# Editing a minibinder against a Thalassospira phosphatase

The target is a phosphatase from Thalassospira, possibly a single domain of it.

Target sequence: MRKALYFDIDGVLNDSKHPSLHDIADIKELSPGNYVLVKILNMFRQFVVRHGLDLVVVSSWCTRHTVGDIADFLGVSITGKADYTGGGLSRGDAVSLHAAQNGYDTYAIVDDAGSKCYRHLNRLVAPCGAQGLSERDLKSLERILSAQDFMQKRY

Starting binder: LNPNVPPEDVIEAVAEYVAIVQANPGDEKLSFFVLNGDYEFKVTLKGLEISEWDDDEGFVPIKSVELSVEKAKKLLREFFEEALAKQ

A model of the two together, with the target as the first chain:
Amino acid sequence: MRKALYFDIDGVLNDSKHPSLHDIADIKELSPGNYVLVKILNMFRQFVVRHGLDLVVVSSWCTRHTVGDIADFLGVSITGKADYTGGGLSRGDAVSLHAAQNGYDTYAIVDDAGSKCYRHLNRLVAPCGAQGLSERDLKSLERILSAQDFMQKRY
Amino acid sequence: LNPNVPPEDVIEAVAEYVAIVQANPGDEKLSFFVLNGDYEFKVTLKGLEISEWDDDEGFVPIKSVELSVEKAKKLLREFFEEALAKQ
Repeated sequence: MRKALYFDIDGVLNDSKHPSLHDIADIKELSPGNYVLVKILNMFRQFVVRHGLDLVVVSSWCTRHTVGDIADFLGVSITGKADYTGGGLSRGDAVSLHAAQNGYDTYAIVDDAGSKCYRHLNRLVAPCGAQGLSERDLKSLERILSAQDFMQKRY
Repeated sequence: LNPNVPPEDVIEAVAEYVAIVQANPGDEKLSFFVLNGDYEFKVTLKGLEISEWDDDEGFVPIKSVELSVEKAKKLLREFFEEALAKQ
């Protein structure tokens, strides 16, 4: 059974600052202001491969870029998006809907937005957005993804 | 502690998980946990267990109460008061 990771980009794969604050070798930029930190991206890609995860993007980047463009830029496969940008849905509602529609019983969410956007805290890792994703956050995601065989499938 | 997951939201989630576990006593493997900073708040049939991350040992239990919404809320309020006072 495939496991899913729902991920934001700003504050997860970057530090939510300005790309000009970084050396050019430390970042990749898809479009002005839409960047990732190379070190974080490498760590994220290794984690995704190691755990065989389906990736689903939950990001404002989707207002200007296709899932395919984002996937090519990040160098990962992305199964789809949880679309909250059409209005009427919180990010958490969009994730819950997408997971139900695609039969994901085991999934985690990584988004620095925290409990403001997500009610199901048993699936959430909220990085420090000013730093982006850490090794500690990845261990927390691993714990969530490993524990969901029986307990969190219904909730 | 993560400021984007404030104590009141953890308390509300844990209370909901206690109620779910109480309603499903036949599901002996049923468990929920919330991760916030270095802490884990885990709910099982045994109740609420709060653990703290240790780099060598992983999550180490530091506090627990039996499976009760009111006792879990009380423990969490006391825990967060203490934890925030140290920050």

Every structure and outcome here is a computer prediction, and none has been confirmed by experiment.

## Round 1

Q: Binder asparagine 2, in a loop, hydrogen-bonds to the backbone of target Ala126. What does changing it to aspartate do to the predicted strength of the complex?

A: Nothing notable. Asp2 only grazes target Ala126, so the lost bond seems dispensable. The starting design remains the running best.

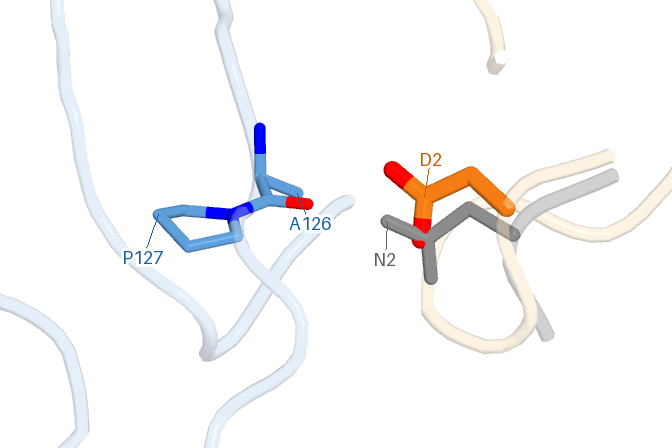
Asparagine 2 to aspartate near target Ala126 and Pro127, with the old side chain gray, the new one orange and target residues blue. In every panel, a dashed line is a polar contact in that particular model; the description keeps to bonds found in a majority of the models.

## Round 2

Q: Binder asparagine 24, phenylalanine 33 and glutamate 40 all become tyrosine. Asn24 skims target Tyr155, Phe33 rests against target Arg143, Ile144 and Ala147, and Glu40 forms a salt bridge with that arginine. Is binding likely to get worse or better?

A: Much worse, most likely, so the edits are dropped. Tyr24 settles against target Tyr155, but Tyr33 loses Ile144 and Tyr40 meets Arg143 without a charge to pair with it. An added hydroxyl may suit the largely nonpolar patch at 33 poorly, though no edit is tested alone.

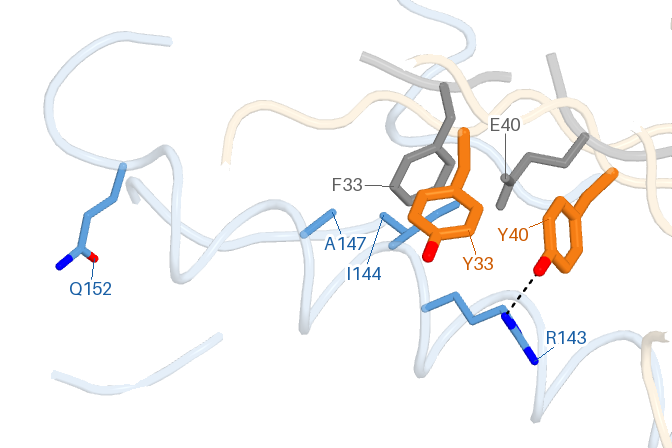
Phenylalanine 33 and glutamate 40 to tyrosine, with target Arg143, Ile144, Ala147 and Gln152.

## Round 3

Q: Binder tyrosine 17, on the first helix, lies against target Asn122 and hydrogen-bonds to its side chain and backbone. Is changing it to phenylalanine predicted to strengthen or weaken binding?

A: Neither; predicted binding stays about the same, and the running best stands. Phe17 gives up the hydrogen bonds but still leans on target Asn122, suggesting that the ring matters more than the hydroxyl.

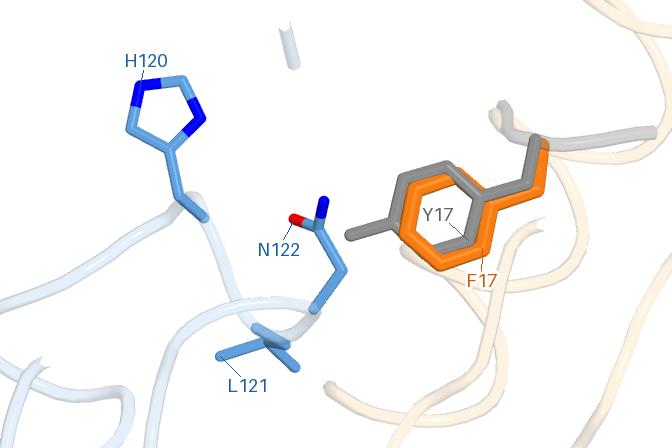
Tyrosine 17 to phenylalanine beside target His120, Leu121 and Asn122.

## Round 4

Q: The binder edits are asparagine 4 to glycine, aspartate 38 to lysine and glutamate 40 to arginine. Asn4 hydrogen-bonds to target Asp112 and Ser115, while the two acids pair with target Arg136 and Arg143, respectively. What happens to the modelled strength of the complex?

A: It falls sharply, and the edits are discarded. Gly4 keeps its backbone bonds to target Ser115 but loses Asp112. Both salt bridges vanish, the binder shifts, and its Tyr17 loses its hydrogen bonds. Placing positive charges opposite two arginines is a plausible cause.

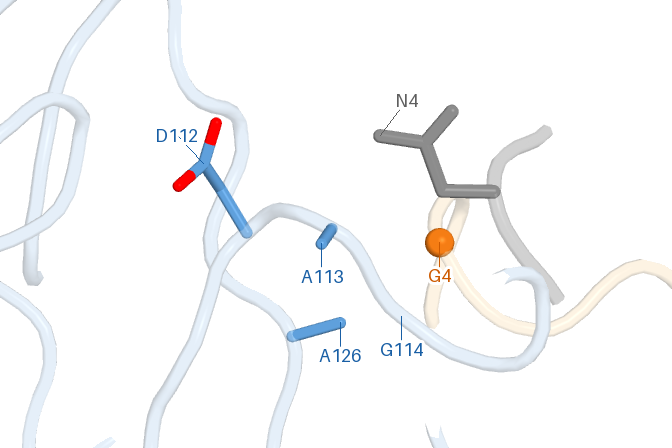
Asparagine 4 to glycine near target Asp112, Ala113, Gly114 and Ala126.

## Round 5

Q: Binder aspartate 9, which hydrogen-bonds to target Ser115, becomes glutamate. Isoleucine 20, which touches target Tyr155, becomes valine. Should we expect worse or better binding?

A: Far worse, by prediction, so neither edit stays. Glu9 trades the hydrogen bond for a salt bridge with target Arg119, and Val20 still reaches Tyr155. The longer acid or smaller hydrophobe may fit less snugly, but the contacts hardly explain so large a loss.

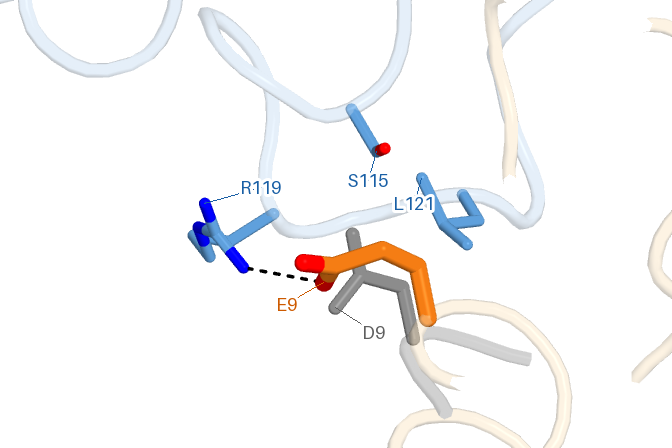
Aspartate 9 to glutamate with target Ser115, Arg119 and Leu121.

## Round 6

Q: The binder takes tyrosine 17 to threonine, lysine 29 to valine and phenylalanine 59 to tryptophan. The old residues touch target Asn122, Phe150 and Arg143, in that order. Is this variant predicted to strengthen or weaken binding?

A: It is predicted to weaken it and is set aside. Trp59 stays on target Arg143, but Thr17 and Val29 make no lasting contact. Since phenylalanine is tolerated at 17, losing the ring is a reasonable suspect.

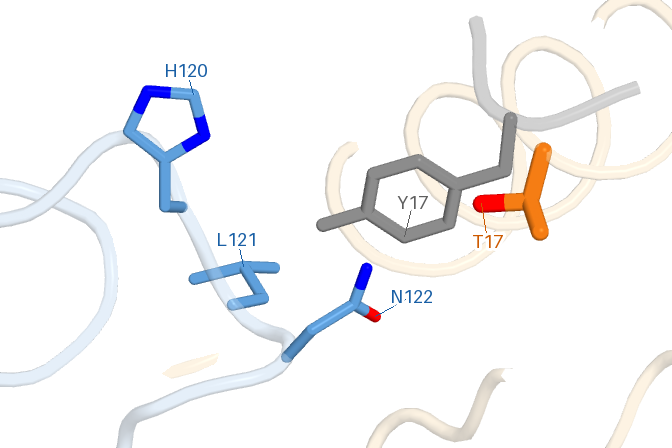
Tyrosine 17 to threonine beside target His120, Leu121 and Asn122.

## Round 7

Q: Binder valine 10, at the fringe of target Leu121, and glutamate 40, paired with target Arg143, both become alanine. What does this do to the computed strength of the complex?

A: Very little, and the running best is unchanged. Ala10 still brushes target Leu121, while Ala40 loses touch with the target. The salt bridge appears expendable, although new contacts, such as binder Phe32 with target Met151, may compensate.

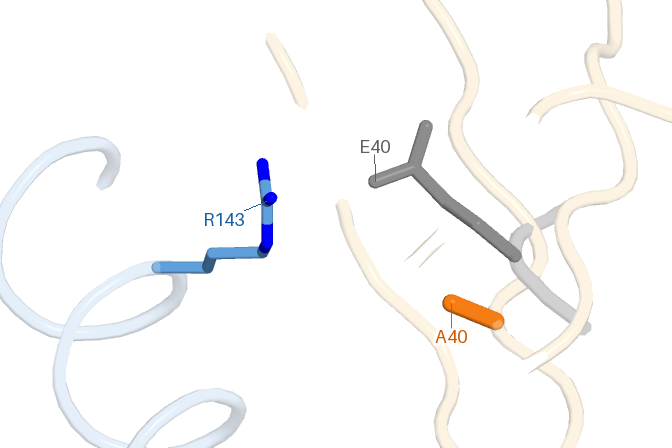
Glutamate 40 to alanine opposite target Arg143.

## Round 8

Q: Binder isoleucine 20, against target Tyr155, and phenylalanine 33, against target Arg143, Ile144 and Ala147, both become tryptophan. Is binding likely to get worse or better?

A: Much worse, most likely, so both are dropped. Trp20 meets target Arg154 instead of Tyr155, and Trp33 keeps only Arg143. The double rings may be too bulky for these sites, though the blame cannot be divided between them.

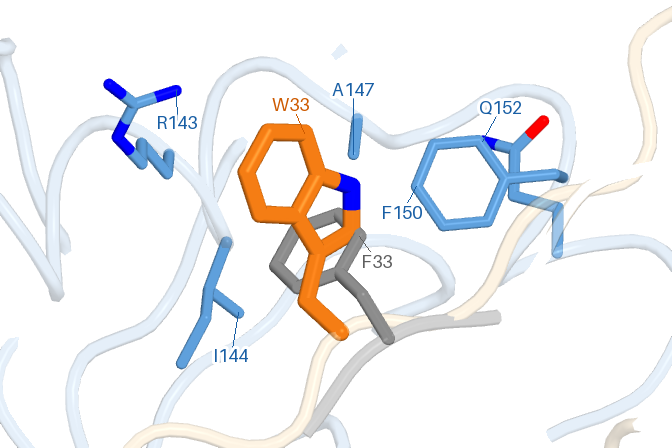
Phenylalanine 33 to tryptophan among target Arg143, Ile144, Ala147, Phe150 and Gln152.

## Round 9

Q: The binder edits are leucine 30 to alanine, lysine 42 to glycine and phenylalanine 59 to leucine. Leu30 touches target Met151 and Tyr155, Lys42 sits near the like-charged target Arg143, and Phe59 rests on that arginine. Are they predicted to strengthen or weaken binding?

A: They are predicted to strengthen it, and all three enter the running best. Ala30 keeps target Met151, which binder Asn24 and Phe32 now also reach. Gly42 makes no contact, and Leu59 just skims target Arg143. Relief of charge repulsion may help, but that clash also disappears in rounds 2, 7 and 8 without a gain.

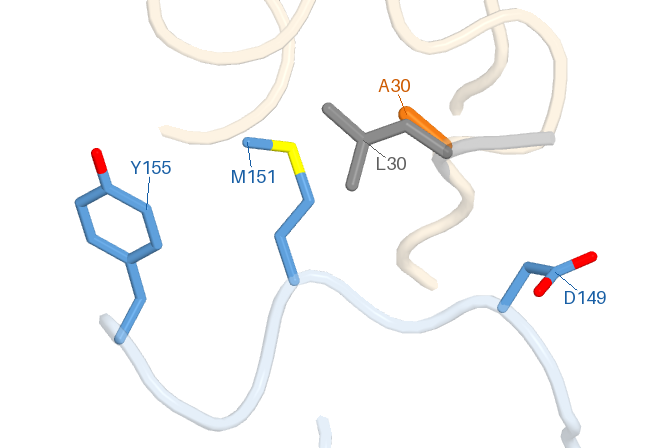
Leucine 30 to alanine near target Asp149, Met151 and Tyr155.

## Round 10

Q: Binder tyrosine 17, now hydrogen-bonded to target Leu121 and Asn122, becomes glutamine. Alanine 30, against target Met151, becomes isoleucine. What happens to the predicted strength of the complex?

A: It drops, and neither edit is kept. Gln17 leaves target Asn122 and only grazes Phe150, while Ile30 swaps Met151 for Phe150. Binder Ile20 also loses target Tyr155. A flexible polar side chain probably cannot replace the ring at 17, though Ile30 may contribute.

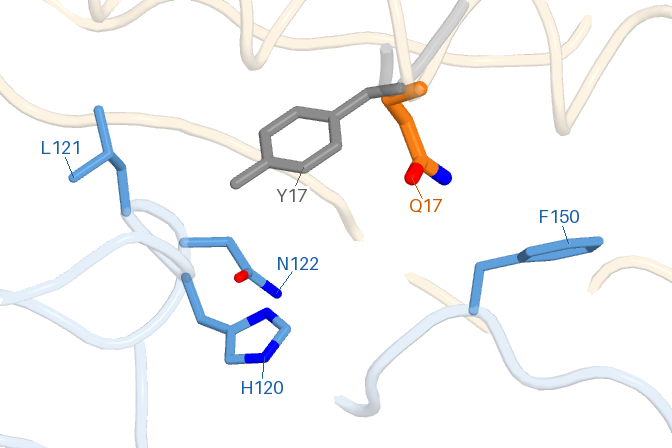
Tyrosine 17 to glutamine with target His120, Leu121, Asn122 and Phe150.

## Round 11

Q: Binder glutamate 12, in marginal contact with target Arg119, becomes aspartate. Should we expect worse or better binding?

A: Most likely neither, so the running best stands. The shorter Asp12 falls out of reach of the target, and there was apparently little to lose.

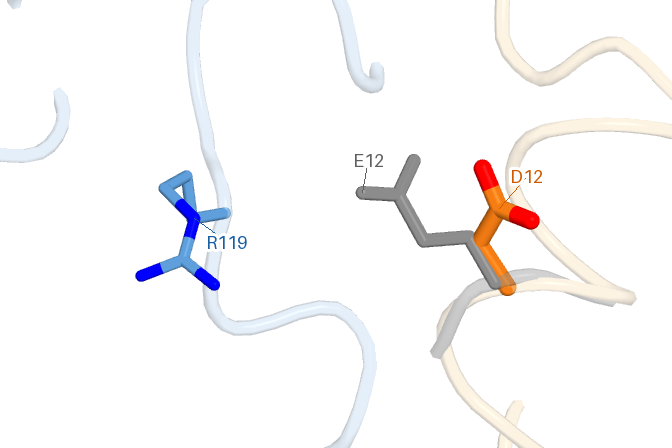
Glutamate 12 to aspartate near target Arg119.

## Round 12

Q: Binder lysine 29, now just brushing target Asp149, becomes glutamine. Leucine 35, on the first strand against target Ser140, Arg143 and Ile144, becomes phenylalanine. Is the variant predicted to strengthen or weaken binding?

A: It is predicted to strengthen it and becomes the running best. Phe35 meets the same three target residues, perhaps covering that helix face more fully. Gln29 lies against target Phe150, and binder Asp27 gains target Gln152 and Tyr155, while Ala30 loses Met151. Either edit could supply the benefit.

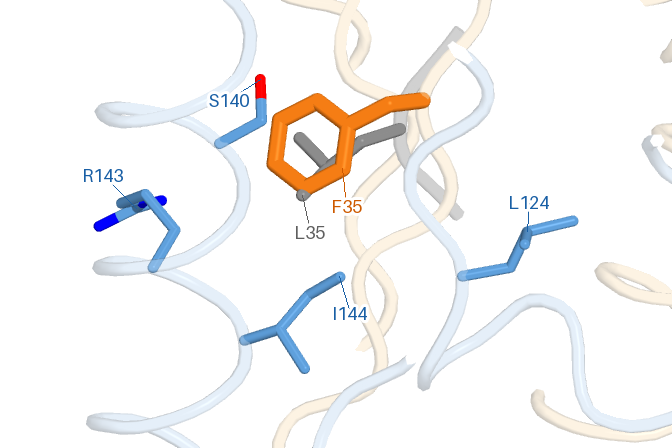
Leucine 35 to phenylalanine with target Leu124, Ser140, Arg143 and Ile144.

## Round 13

Q: Binder glutamate 28, a loop residue with no lasting target contact, becomes proline. What does this do to the modelled strength of the complex?

A: It weakens it, and the edit is dropped. Pro28 makes no contact either, but neighboring Asp27 loses target Gln152. Proline restricts the backbone, so the effect may come indirectly through the loop's shape.

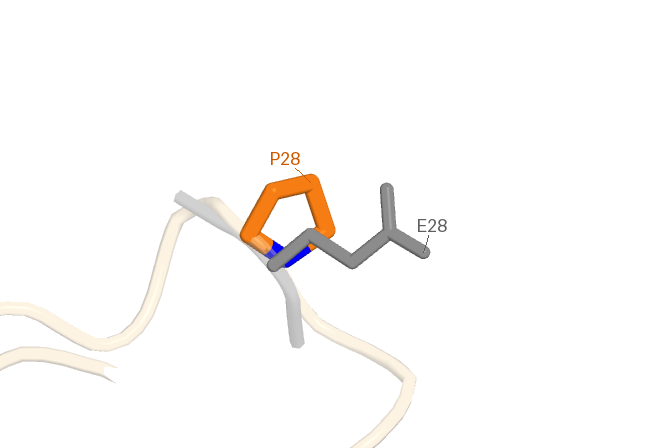
Glutamate 28 to proline, with no target residue near enough to draw.

## Round 14

Q: The binder takes aspartate 27 to tyrosine, phenylalanine 35 to glutamate and glutamate 40 to arginine. Asp27 touches target Gln152 and Tyr155, Phe35 covers target Ser140, Arg143 and Ile144, and Glu40 pairs with that arginine. Is binding likely to get worse or better?

A: Far worse, most likely, and the edits are discarded. The prediction cannot place this binder reliably, so its contacts are unknown. Plausibly, a charge at 35 is unwelcome beside target Ile144, and Arg40 repels target Arg143.

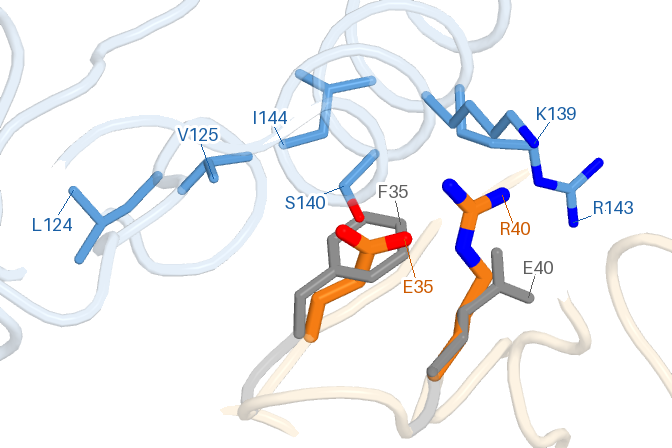
Phenylalanine 35 to glutamate and glutamate 40 to arginine, overlaid on the earlier design's pose near target Leu124, Lys139, Ser140, Arg143 and Ile144.

## Round 15

Q: The binder edits are tyrosine 17 to alanine, valine 34 to serine and tryptophan 53 to phenylalanine. Tyr17 bonds to target Leu121 and Asn122, Val34 touches that leucine, and Trp53 lies along target Arg136 and Lys139. Are they predicted to strengthen or weaken binding?

A: They are predicted to weaken it greatly, so none stays. The binder shifts: Ala17 loses contact, Ser34 hydrogen-bonds to target Ser140 instead of touching Leu121, and Phe53 keeps only Arg136. Shrinking three side chains probably removes too much nonpolar support.

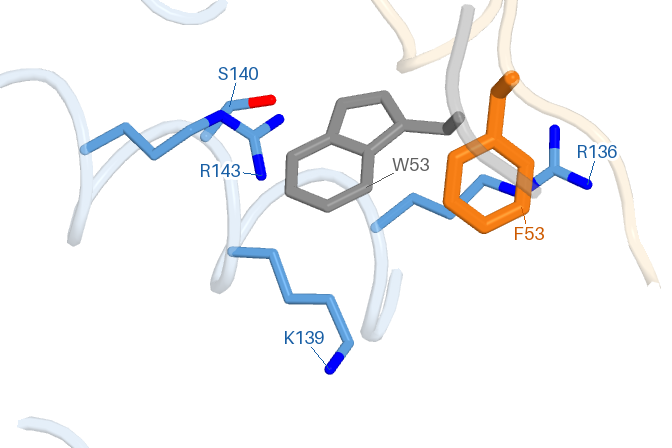
Tryptophan 53 to phenylalanine near target Arg136, Lys139, Ser140 and Arg143.

## Round 16

Q: Binder leucine 59, now resting against target Arg143, returns to phenylalanine. What does this do to the predicted strength of the complex?

A: It strengthens it, and the edit is kept. Phe59 lies against target Arg136, which gains a hydrogen bond from the backbone of binder Gly37 but loses a salt bridge to binder Asp55. An aromatic face may suit the flat arginine group better than leucine does. Round 9's gain therefore probably comes from its other edits.

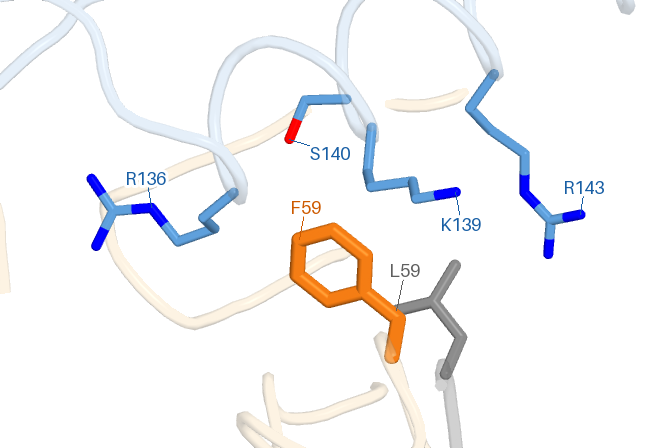
Leucine 59 to phenylalanine with target Arg136, Lys139, Ser140 and Arg143.

## What this target wants

The overall best design comes from round 16, with a confidently modelled interface and far better predicted binding than the start. It carries lysine 29 to glutamine, leucine 30 to alanine, leucine 35 to phenylalanine and lysine 42 to glycine.

Final binder: LNPNVPPEDVIEAVAEYVAIVQANPGDEQASFFVFNGDYEFGVTLKGLEISEWDDDEGFVPIKSVELSVEKAKKLLREFFEEALAKQ

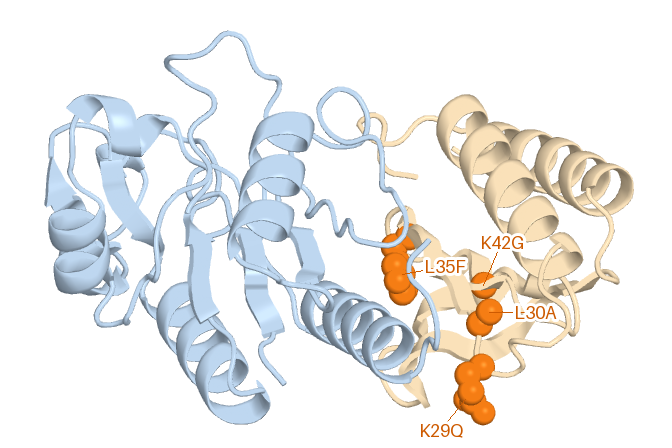
The final complex, with the target pale blue, the binder pale orange and side chains that differ from the start as orange spheres.

The predictions favor aromatic binder residues along the target helix from Arg136 to Ala147: phenylalanine at 33, 35 and 59, and tryptophan at 53. Around target Leu121 and Asn122, they favor a ring at binder position 17, with or without a hydroxyl, and nonpolar Val34. Binder Ile20 and Phe32 meet target Tyr155, while Asn4 and Asp9 hydrogen-bond to target Ser115. Opposite the target's arginines, the favored design keeps Asp38 and Glu40, although alanine is tolerated at 40, and has no charge at 42.

The predictions disfavor proline at binder position 28. With less certainty, because these edits come in groups, they also argue against positive charge at 38 or 40, an acid at 35, larger rings at 33, replacing Ile20 with valine or tryptophan, and losing the ring at 17.